Client: What is the target?

Consultant: A bacterial toxin of the RelE/StbE addiction module family. The site spans several strands, nearby loops and part of a helix.

Client: The target sequence is: MRFLYSKNAQKQFKKLDSAIQKRIKDYTQELQKLENPRKRGKALAGNLSGFWRYRVGDYRIICEIIDSELIIYAINITHRSRAYQ

The starting antibody Fv is: VH: QVQLQESGPGLVKPSETLSLTCTVSGGSISSDEWSWIRQPPGKGLEWIGYIREFGRTNYNPSLKSRVTISVDTAKNQFSLNLNSVTAADTAVYYCARSEFKNEGDRLILGMFDVWGQGTPVTVSS VL: DIVMTQSPLSLPVTPGEPASMSCRSSQSLLNEFGQIQLDWYLQKPGQSPQLLIYLASNRFSGVSDRFSGSGSGTNFTLKISRVEAEDVGVYYCMQSAEYPTTFGPGTKVDIK

The predicted pose of the binder on its target:
Amino acid sequence: MRFLYSKNAQKQFKKLDSAIQKRIKDYTQELQKLENPRKRGKALAGNLSGFWRYRVGDYRIICEIIDSELIIYAINITHRSRAYQ
Amino acid sequence: QVQLQESGPGLVKPSETLSLTCTVSGGSISSDEWSWIRQPPGKGLEWIGYIREFGRTNYNPSLKSRVTISVDTAKNQFSLNLNSVTAADTAVYYCARSEFKNEGDRLILGMFDVWGQGTPVTVSS
Amino acid sequence: DIVMTQSPLSLPVTPGEPASMSCRSSQSLLNEFGQIQLDWYLQKPGQSPQLLIYLASNRFSGVSDRFSGSGSGTNFTLKISRVEAEDVGVYYCMQSAEYPTTFGPGTKVDIK
């Protein structure tokens, strides 16, 4: 599956330092090789039901896995809060 | 500075389809959740559903069998179709945006930060 | 569905005095991130709703600091420190913790 970023996620990605950008790129390249991208990360619940979360260092990437389009679509990249680690 | 404007007929006959369009200006439709919300006369607000990128929709279960929300990215518009209307569907119809964003270490989602002005729809013979 | 209730349904106010209103949810509004998915909207007469407070206690951009939100669990409060004439309208609480998103019935604020 291809890994793509929403317009907002692209803006978030560009603000990250280069080291974390590389770690995310390496992680997403490995995700694209998986037969099932749901073998990593975690399904979310509540108002994020149907979304998937991946973690890279202290960051989480919230995605929609769109099977009909063969896309892993990142919609949000946020630093993990200590309040919900 | 995103702005939303509803358009469509103000009068619809029972059993027909209500069709409304929301025009988005000052921003791209391609990234947020775009919702329809209605308010019957003298009553509260009811969420109808949303559409987001790649045609993903989510509808209020109370309306799901009759509702279709669609997007036209070339026109920067999204639309509501509500089939088989009755007098109970008489309301002011609003379109609204919900944005995903970070505020510090908090994820903001599900809030309606931009609303259209609303368009009244009457279902009557 | 999460049922939202509000009290009082009608709140007569005197300008310059404080006002307070309540919202209750049928279940917790905490999400997986520990955030309270509760918002407050004001609908002034003849206008569309406008966002006042999000995540229970955060003022939206441009909202007067006379407004404050608080609460946890299933009990939430909106306060106006000094009521002004432009505060007249219906105040709705809304939960976005689970779909369908649901609104309370509103608290109608009027000048005495």
């Amino acid at each position: 599956m291809r890994f793509l970023y929403s317009k907002n996620a692209q803006k978030q990605f560009k603000k990250l330092d280069s080291a974390i950008q590389k770690r995310i790129k390496d992680y997403t390249q490995e995700l694209q090789k998986l037969e099932n991208p749901r073998k990593r990360g975690k399904a979310l619940a509540g108002n994020l039901s149907g979304f998937w979360r991946y973690r890279v260092g202290d960051y989480r990437i919230i995605c929609e896995i769109i099977d009909s389009e063969l896309i892993i679509y990142a919609i949000n990249i946020t630093h993990r809060s200590r309040a919900y680690q | 500075q995103v702005q939303l404007q509803e358009s469509g007929p103000g009068l619809v006959k029972p059993s027909e389809t209500l069709s409304l369009t929301c025009t988005v200006s000052g921003g791209s439709i391609s990234s947020d959740e775009w919702s329809w919300i209605r308010q019957p006369p003298g009553k509260g607000l009811e969420w109808i559903g949303y559409i987001r990128e790649f045609g993903r929709t989510n509808y209020n279960p109370s309306l799901k069998s009759r509702v279709t929300i669609s997007v036209d990215t070339a026109k920067n518009q999204f639309s509501l179709n509500l089939n088989s209307v009755t007098a109970a569907d008489t309301a002011v119809y609003y379109c609204a945006r919900s944005e995903f964003k970070n505020e510090g270490d908090r994820l903001i989602l599900g809030m309606f930060d931009v609303w259209g002005q609303g368009t009244p729809v009457t279902v009557s013979s | 569905d999460i049922v939202m209730t509000q009290s009082p349904l009608s709140l007569p106010v005197t300008p310059g005095e404080p006002a307070s209103m309540s919202c209750r949810s049928s279940q917790s509004l905490l999400n997986e991130f520990g955030q309270i998915q509760l918002d407050w909207y004001l609908q002034k007469p003849g206008q569309s709703p406008q966002l006042l407070i999000y995540l229970a206690s955060n003022r939206f951009s441009g909202v007067s600091d006379r407004f404050s939100g608080s609460g946890s669990g299933t009990n939430f409060t909106l306060k106006i420190s000094r009521v002004e004439a432009e505060d007249v309208g219906v105040y709705y609480c809304m939960q976005s913790a689970e779909y369908p998103t649901t609104f309370g019935p509103g608290t109608k604020v009027d000048i005495k």

Consultant: I number residues sequentially along each chain, without an antibody numbering scheme. All structures and outcomes here are computed predictions, untested by experiment.

Client: What does heavy-chain R52Y do?

Consultant: It is expected to hurt badly. In CDR-H2, Arg52 lies against target Phe51 and forms a salt bridge with target Glu64. Tyrosine cannot supply that charge, and the mutant has no reliable binding position.

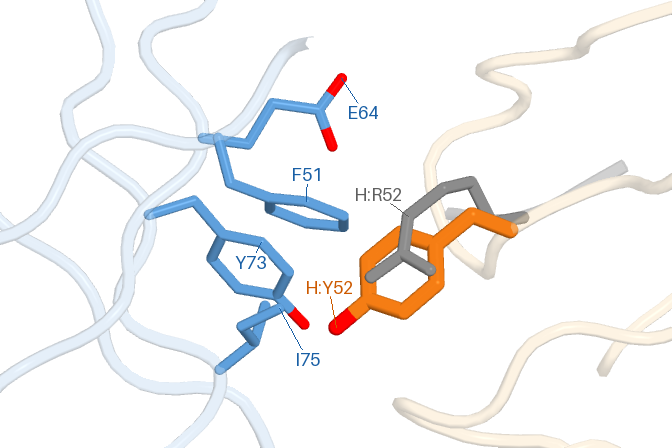
Heavy-chain R52Y near target Phe51 and Glu64, with the old side chain gray, the new one orange and target residues blue. These views use one predicted model apiece and draw its polar contacts as dashes; the discussion ignores those that don't recur across predictions.

Client: And heavy-chain F54L/R56Q?

Consultant: This pair is expected to reduce affinity. The smaller Leu54 keeps target Ile66 and Tyr73 but loses Ile71. Gln56 gives up arginine's salt bridge to target Glu64 and its hydrogen bond to the Gly50 backbone. The antibody also shifts, and neither replacement can be blamed separately.

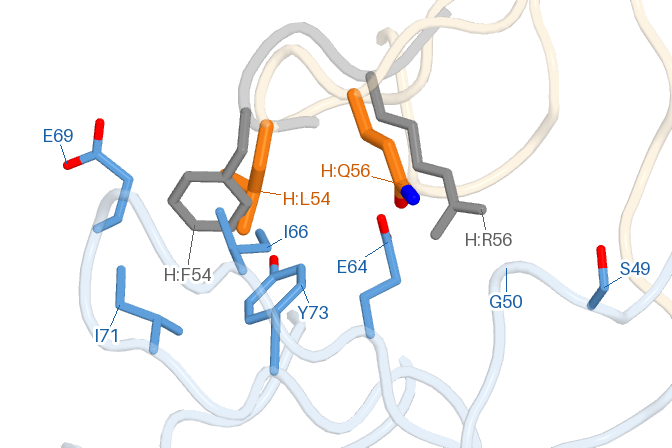
Heavy-chain F54L/R56Q with target Gly50, Glu64, Ile66, Ile71 and Tyr73.

Client: What about heavy-chain E53L?

Consultant: It is expected to help, and becomes the reference. Glu53 hydrogen-bonds to target Tyr73, whereas leucine makes no lasting contact. The benefit may come from removing a negative charge near the target's acidic Glu64.

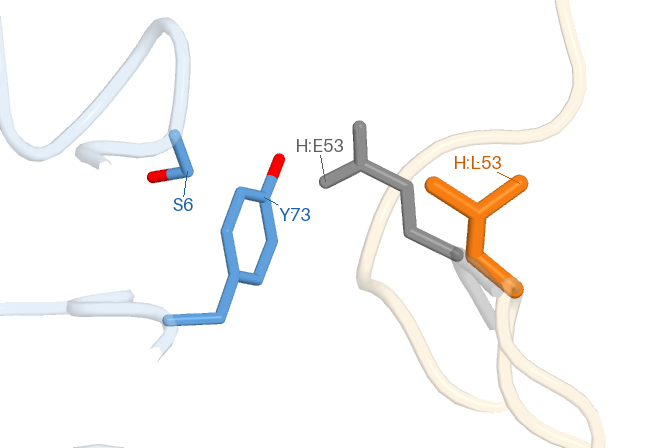
Heavy-chain E53L beside target Ser6 and Tyr73.

Client: How does heavy-chain L53R/N102Y/L109I fare?

Consultant: The combination is expected to enhance affinity, so all three carry forward. The antibody repositions: Arg53 takes over the salt bridge to target Glu64, while Arg52 bonds to the target's Ser49 backbone. In CDR-H3, Tyr102 trades asparagine's hydrogen bond with target Asn76 for packing against Asn8 and Asn76 and a bond to the Ile75 backbone. Ile109 keeps target Phe51 and nestles against Asn47 and Leu48, though its backbone bond to Asn47 goes. Individual contributions are unresolved.

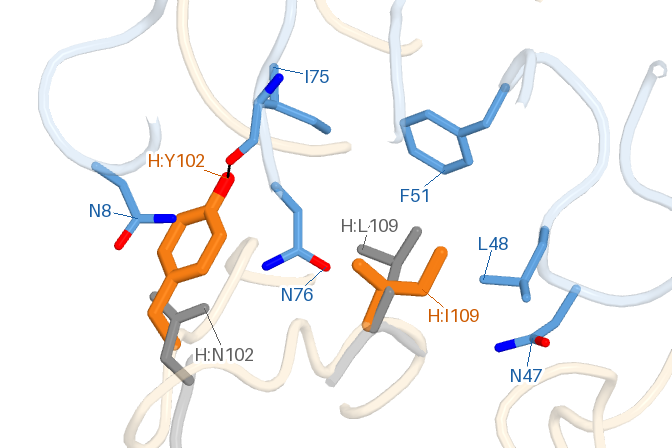
Heavy-chain N102Y/L109I with target Asn8, Asn47, Leu48, Phe51, Ile75 and Asn76, the old binder superimposed on the new pose.

Client: What happens with heavy-chain D105E?

Consultant: Affinity is expected to stay about level, so the reference stands. Both acids pair with target Arg82 and bond to Asn76 through their own backbone. Glutamate also reaches target Thr78, to no evident benefit.

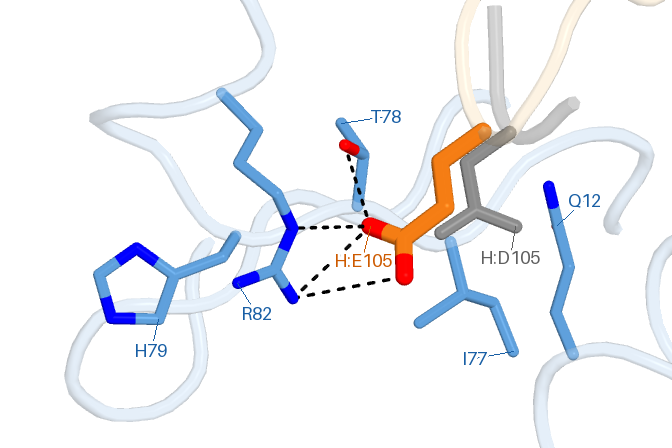
Heavy-chain D105E near target Thr78 and Arg82.

Client: And heavy-chain R106Y?

Consultant: That is expected to hurt. Arginine only grazes the target, while tyrosine lies along target Arg82, Ala83 and Tyr84 and bonds to the Arg82 backbone. However, light-chain Glu32 loses its salt bridge to target Lys42, and light-chain Phe33 leaves target Leu44. Those losses may outweigh the gains.

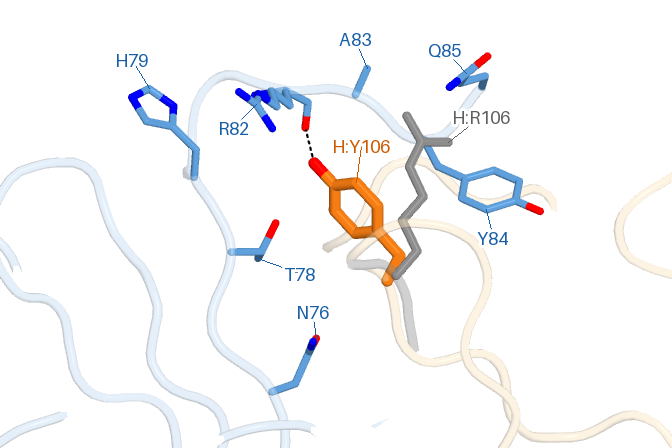
Heavy-chain R106Y with target Arg82, Ala83 and Tyr84.

Client: What about heavy-chain F54K with light-chain E32L/F33Y?

Consultant: Together they are expected to reduce affinity sharply. Lys54 pairs with target Glu69 but loses the ring's contacts with Glu64 and Tyr73. In CDR-L1, Leu32 abandons target Lys42, Leu44 and Ala45 for Leu48, Ala83 and Tyr84. Tyr33 moves from the target's hydrophobic Leu44, Leu48 and Ile62 to Ala83. Disrupted packing in both chains is a plausible cause.

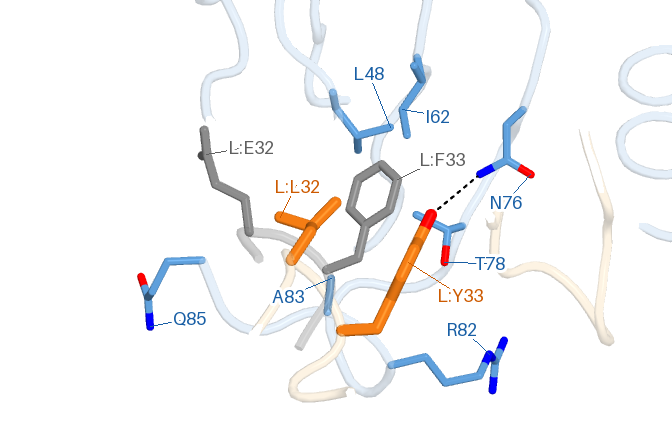
Light-chain E32L/F33Y with target Leu48, Ile62 and Ala83.

Client: And heavy-chain Y102F?

Consultant: Removing that hydroxyl is expected to hurt severely. The ring loses the hydrogen bond to the target's Ile75 backbone and leaves Asn8 for Ile62 and Ile75, while CDR-H2 contacts rearrange. The hydroxyl probably holds the ring in place on this partly polar surface.

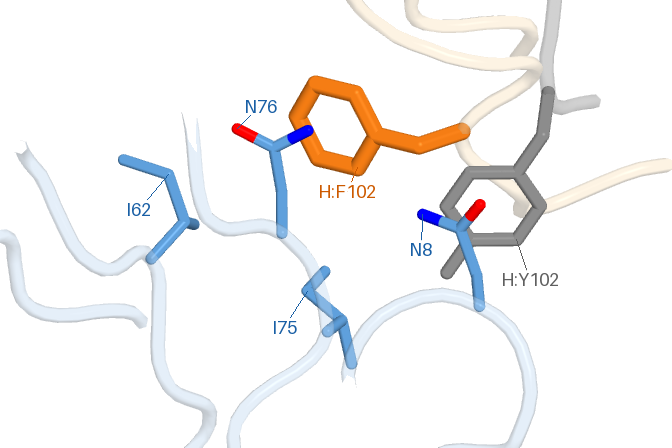
Heavy-chain Y102F among target Asn8, Ile62, Ile75 and Asn76.

Client: What does heavy-chain R52H/R56T do?

Consultant: It is expected to reduce affinity greatly. In the reference, both arginines bond to target Ser49, with Arg52 against Phe51 and Arg56 against Gly50. Shorter side chains may not reach, though the mutant's placement is too uncertain to tell.

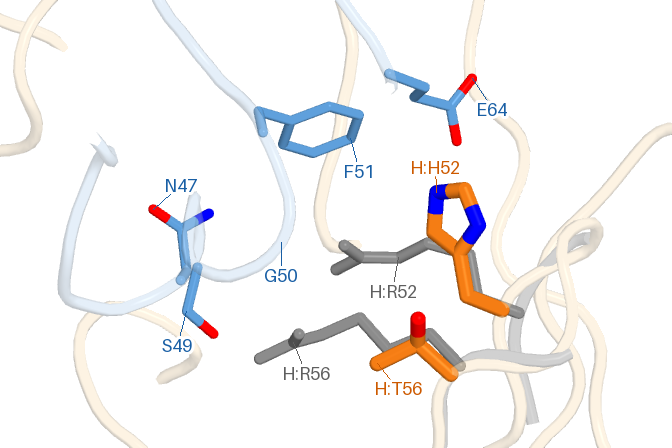
Heavy-chain R52H/R56T superimposed on the reference pose, near target Ser49, Gly50 and Phe51.

Client: How about heavy-chain Y102F/D105N with light-chain Q37L?

Consultant: These are expected to hurt considerably. Phe102 again lacks the bond to target Ile75, Asn105 loses the links to target Asn76 and Arg82, and light-chain Leu37 scarcely reaches target Asn47, where glutamine rests. Y102F alone is already costly, so this says little about the other two.

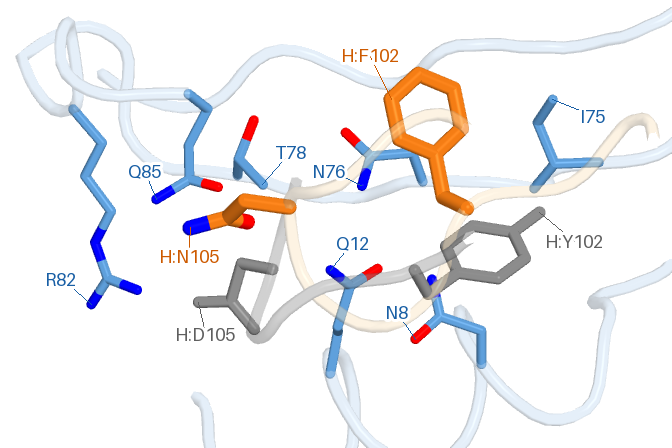
Heavy-chain Y102F/D105N with target Asn8, Ile75, Asn76 and Arg82.

Client: And heavy-chain R56Y with light-chain Y99P?

Consultant: This mutant is expected to enhance affinity and becomes the reference. Tyr56 preserves the hydrogen bond to target Ser49 and covers both Ser49 and Gly50. In CDR-L3, Pro99 sits on target Gly46, where tyrosine sits on Asn47, and heavy-chain Ile109 gains a backbone bond to Asn47. Rings may fit well against this loop's small residues, but either replacement could be responsible.

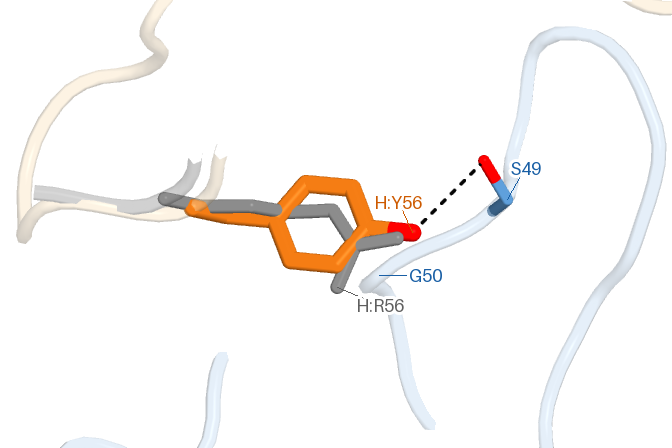
Heavy-chain R56Y beside target Ser49 and Gly50.

Client: What about heavy-chain Y56S/Y102N with light-chain G34D?

Consultant: The set is expected to hurt a great deal. Ser56 leaves target Ser49 and Gly50 to bond with Glu64, and Asn102 retains only a hydrogen bond to target Asn76. Light-chain position 34 hardly engages the target either way. Losing two rings' packing is the likeliest explanation.

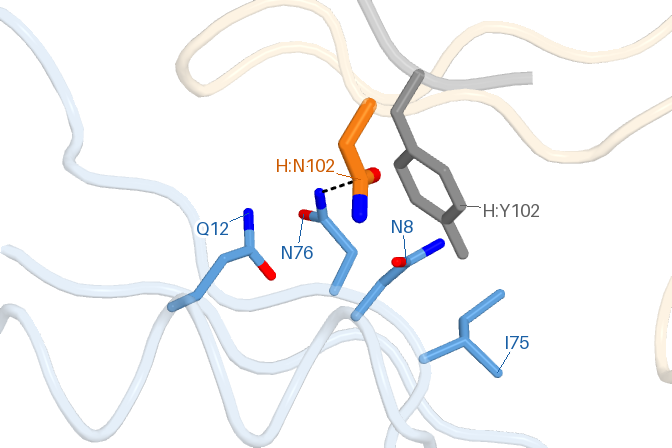
Heavy-chain Y102N near target Asn8, Ile75 and Asn76.

Client: And heavy-chain R53Q/F100P/D105G?

Consultant: Affinity is expected to fall steeply, and no dependable complex emerges. The replacements remove the charge facing target Glu64, the ring against target Phe51 and Ile75, and the side chain touching target Thr78. This mutant cannot show which matters most.

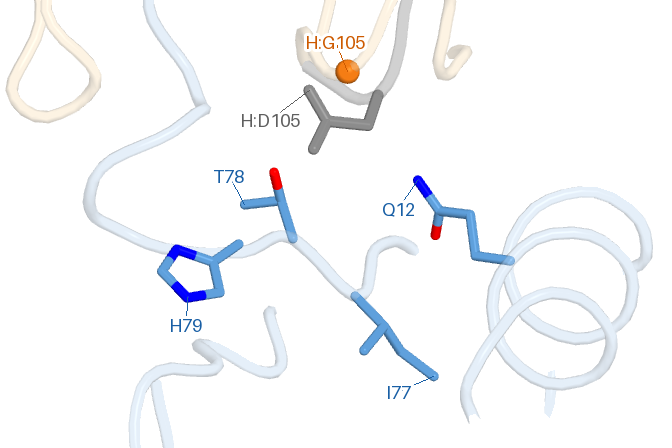
Heavy-chain D105G near target Gln12 and Thr78.

Client: What happens with heavy-chain F100N/D105H?

Consultant: It is expected to reduce affinity markedly. Polar Asn100 loses phenylalanine's hydrophobic contacts with target Phe51 and Ile75. His105 rests against target Arg82 but lacks aspartate's backbone bonds to target Gln12 and Asn76. Light-chain bonds to target Ala45 and Asn47 also disappear.

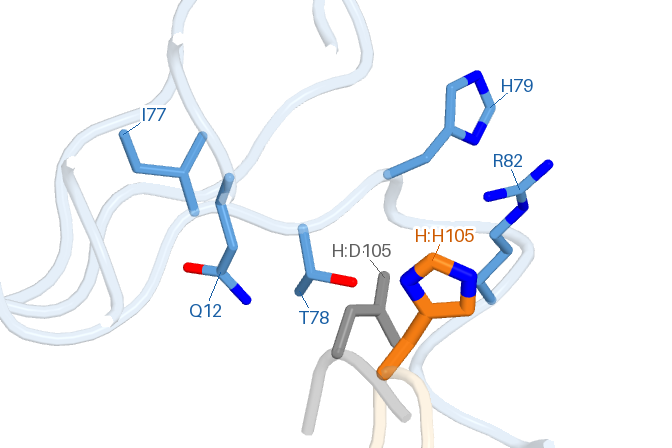
Heavy-chain D105H with target Gln12, Thr78 and Arg82.

Client: And heavy-chain D105G alone?

Consultant: It is expected to help, and carries forward. Glycine gives up contact with target Thr78 but keeps the backbone bonds to Gln12 and Asn76, perhaps letting the loop settle more easily. This suggests that R53Q, F100P or both cause the earlier triple mutant's decline.

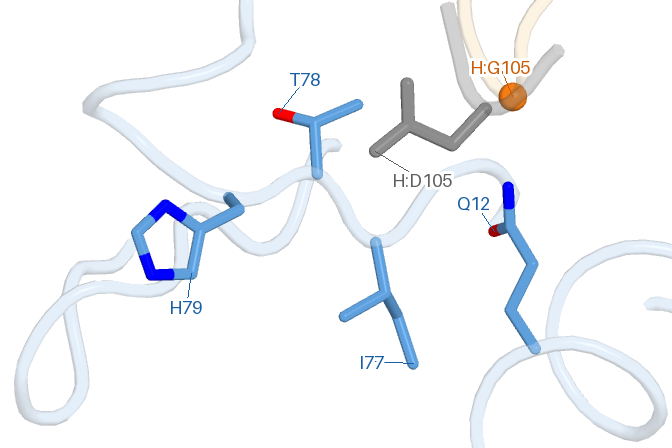
Heavy-chain D105G beside target Gln12 and Thr78.

Client: What about light-chain E98T?

Consultant: It is expected to make little difference, so the reference stays. Either side chain merely brushes target Gly46, although light-chain Gln37 loses a hydrogen bond to target Asn47.

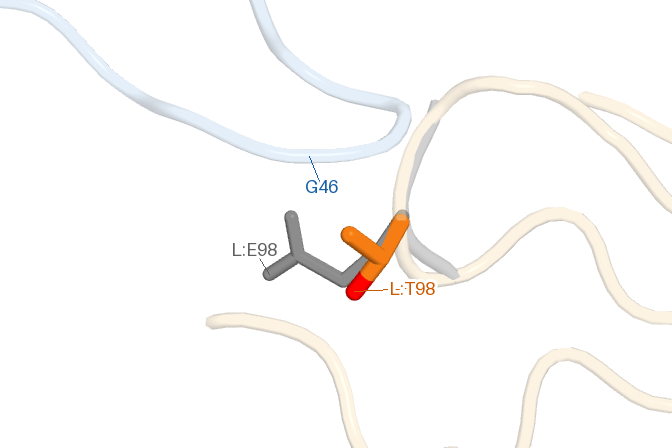
Light-chain E98T near target Gly46.

Client: Which design is best overall?

Consultant: The one with heavy-chain E53R/R56Y/N102Y/D105G/L109I and light-chain Y99P. It has a confidently modelled interface and is expected to enhance affinity greatly over the start.

Its sequence is: VH: QVQLQESGPGLVKPSETLSLTCTVSGGSISSDEWSWIRQPPGKGLEWIGYIRRFGYTNYNPSLKSRVTISVDTAKNQFSLNLNSVTAADTAVYYCARSEFKYEGGRLIIGMFDVWGQGTPVTVSS VL: DIVMTQSPLSLPVTPGEPASMSCRSSQSLLNEFGQIQLDWYLQKPGQSPQLLIYLASNRFSGVSDRFSGSGSGTNFTLKISRVEAEDVGVYYCMQSAEPPTTFGPGTKVDIK

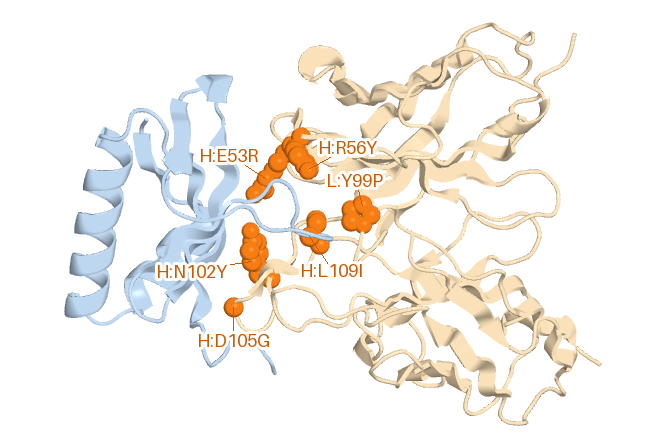
The final complex, with the target pale blue, the binder pale orange and side chains differing from the start as orange spheres.

Client: So what does this target want?

Consultant: In the heavy chain, the predictions favor Arg52 against target Ser49 and Phe51, and positive Arg53 opposite target Glu64. They favor aromatic rings too: Phe54 on target Ile66 and Tyr73, Tyr56 on Ser49 and Gly50, and Phe100 on Phe51 and Ile75, though these are only varied in combinations. Position 102 prefers tyrosine beside target Asn8 and Asn76, even though its bond to Ile75 is absent from the final model. Glycine suits 105, where the backbone does the bonding.

In the light chain, the favored design places Glu32 at target Leu44 and Ala45, hydrophobic Phe33 on Leu48 and Ile62, and Pro99 on Gly46. Light-chain Asn31, Gln37 and the Ala97 backbone hydrogen-bond to target Asn47.

The predictions argue against replacing heavy-chain Arg52, an acid at 53, removing Tyr102's hydroxyl, shrinking the aromatic side chains, or adding contacts through tyrosine at 106 at the light chain's expense.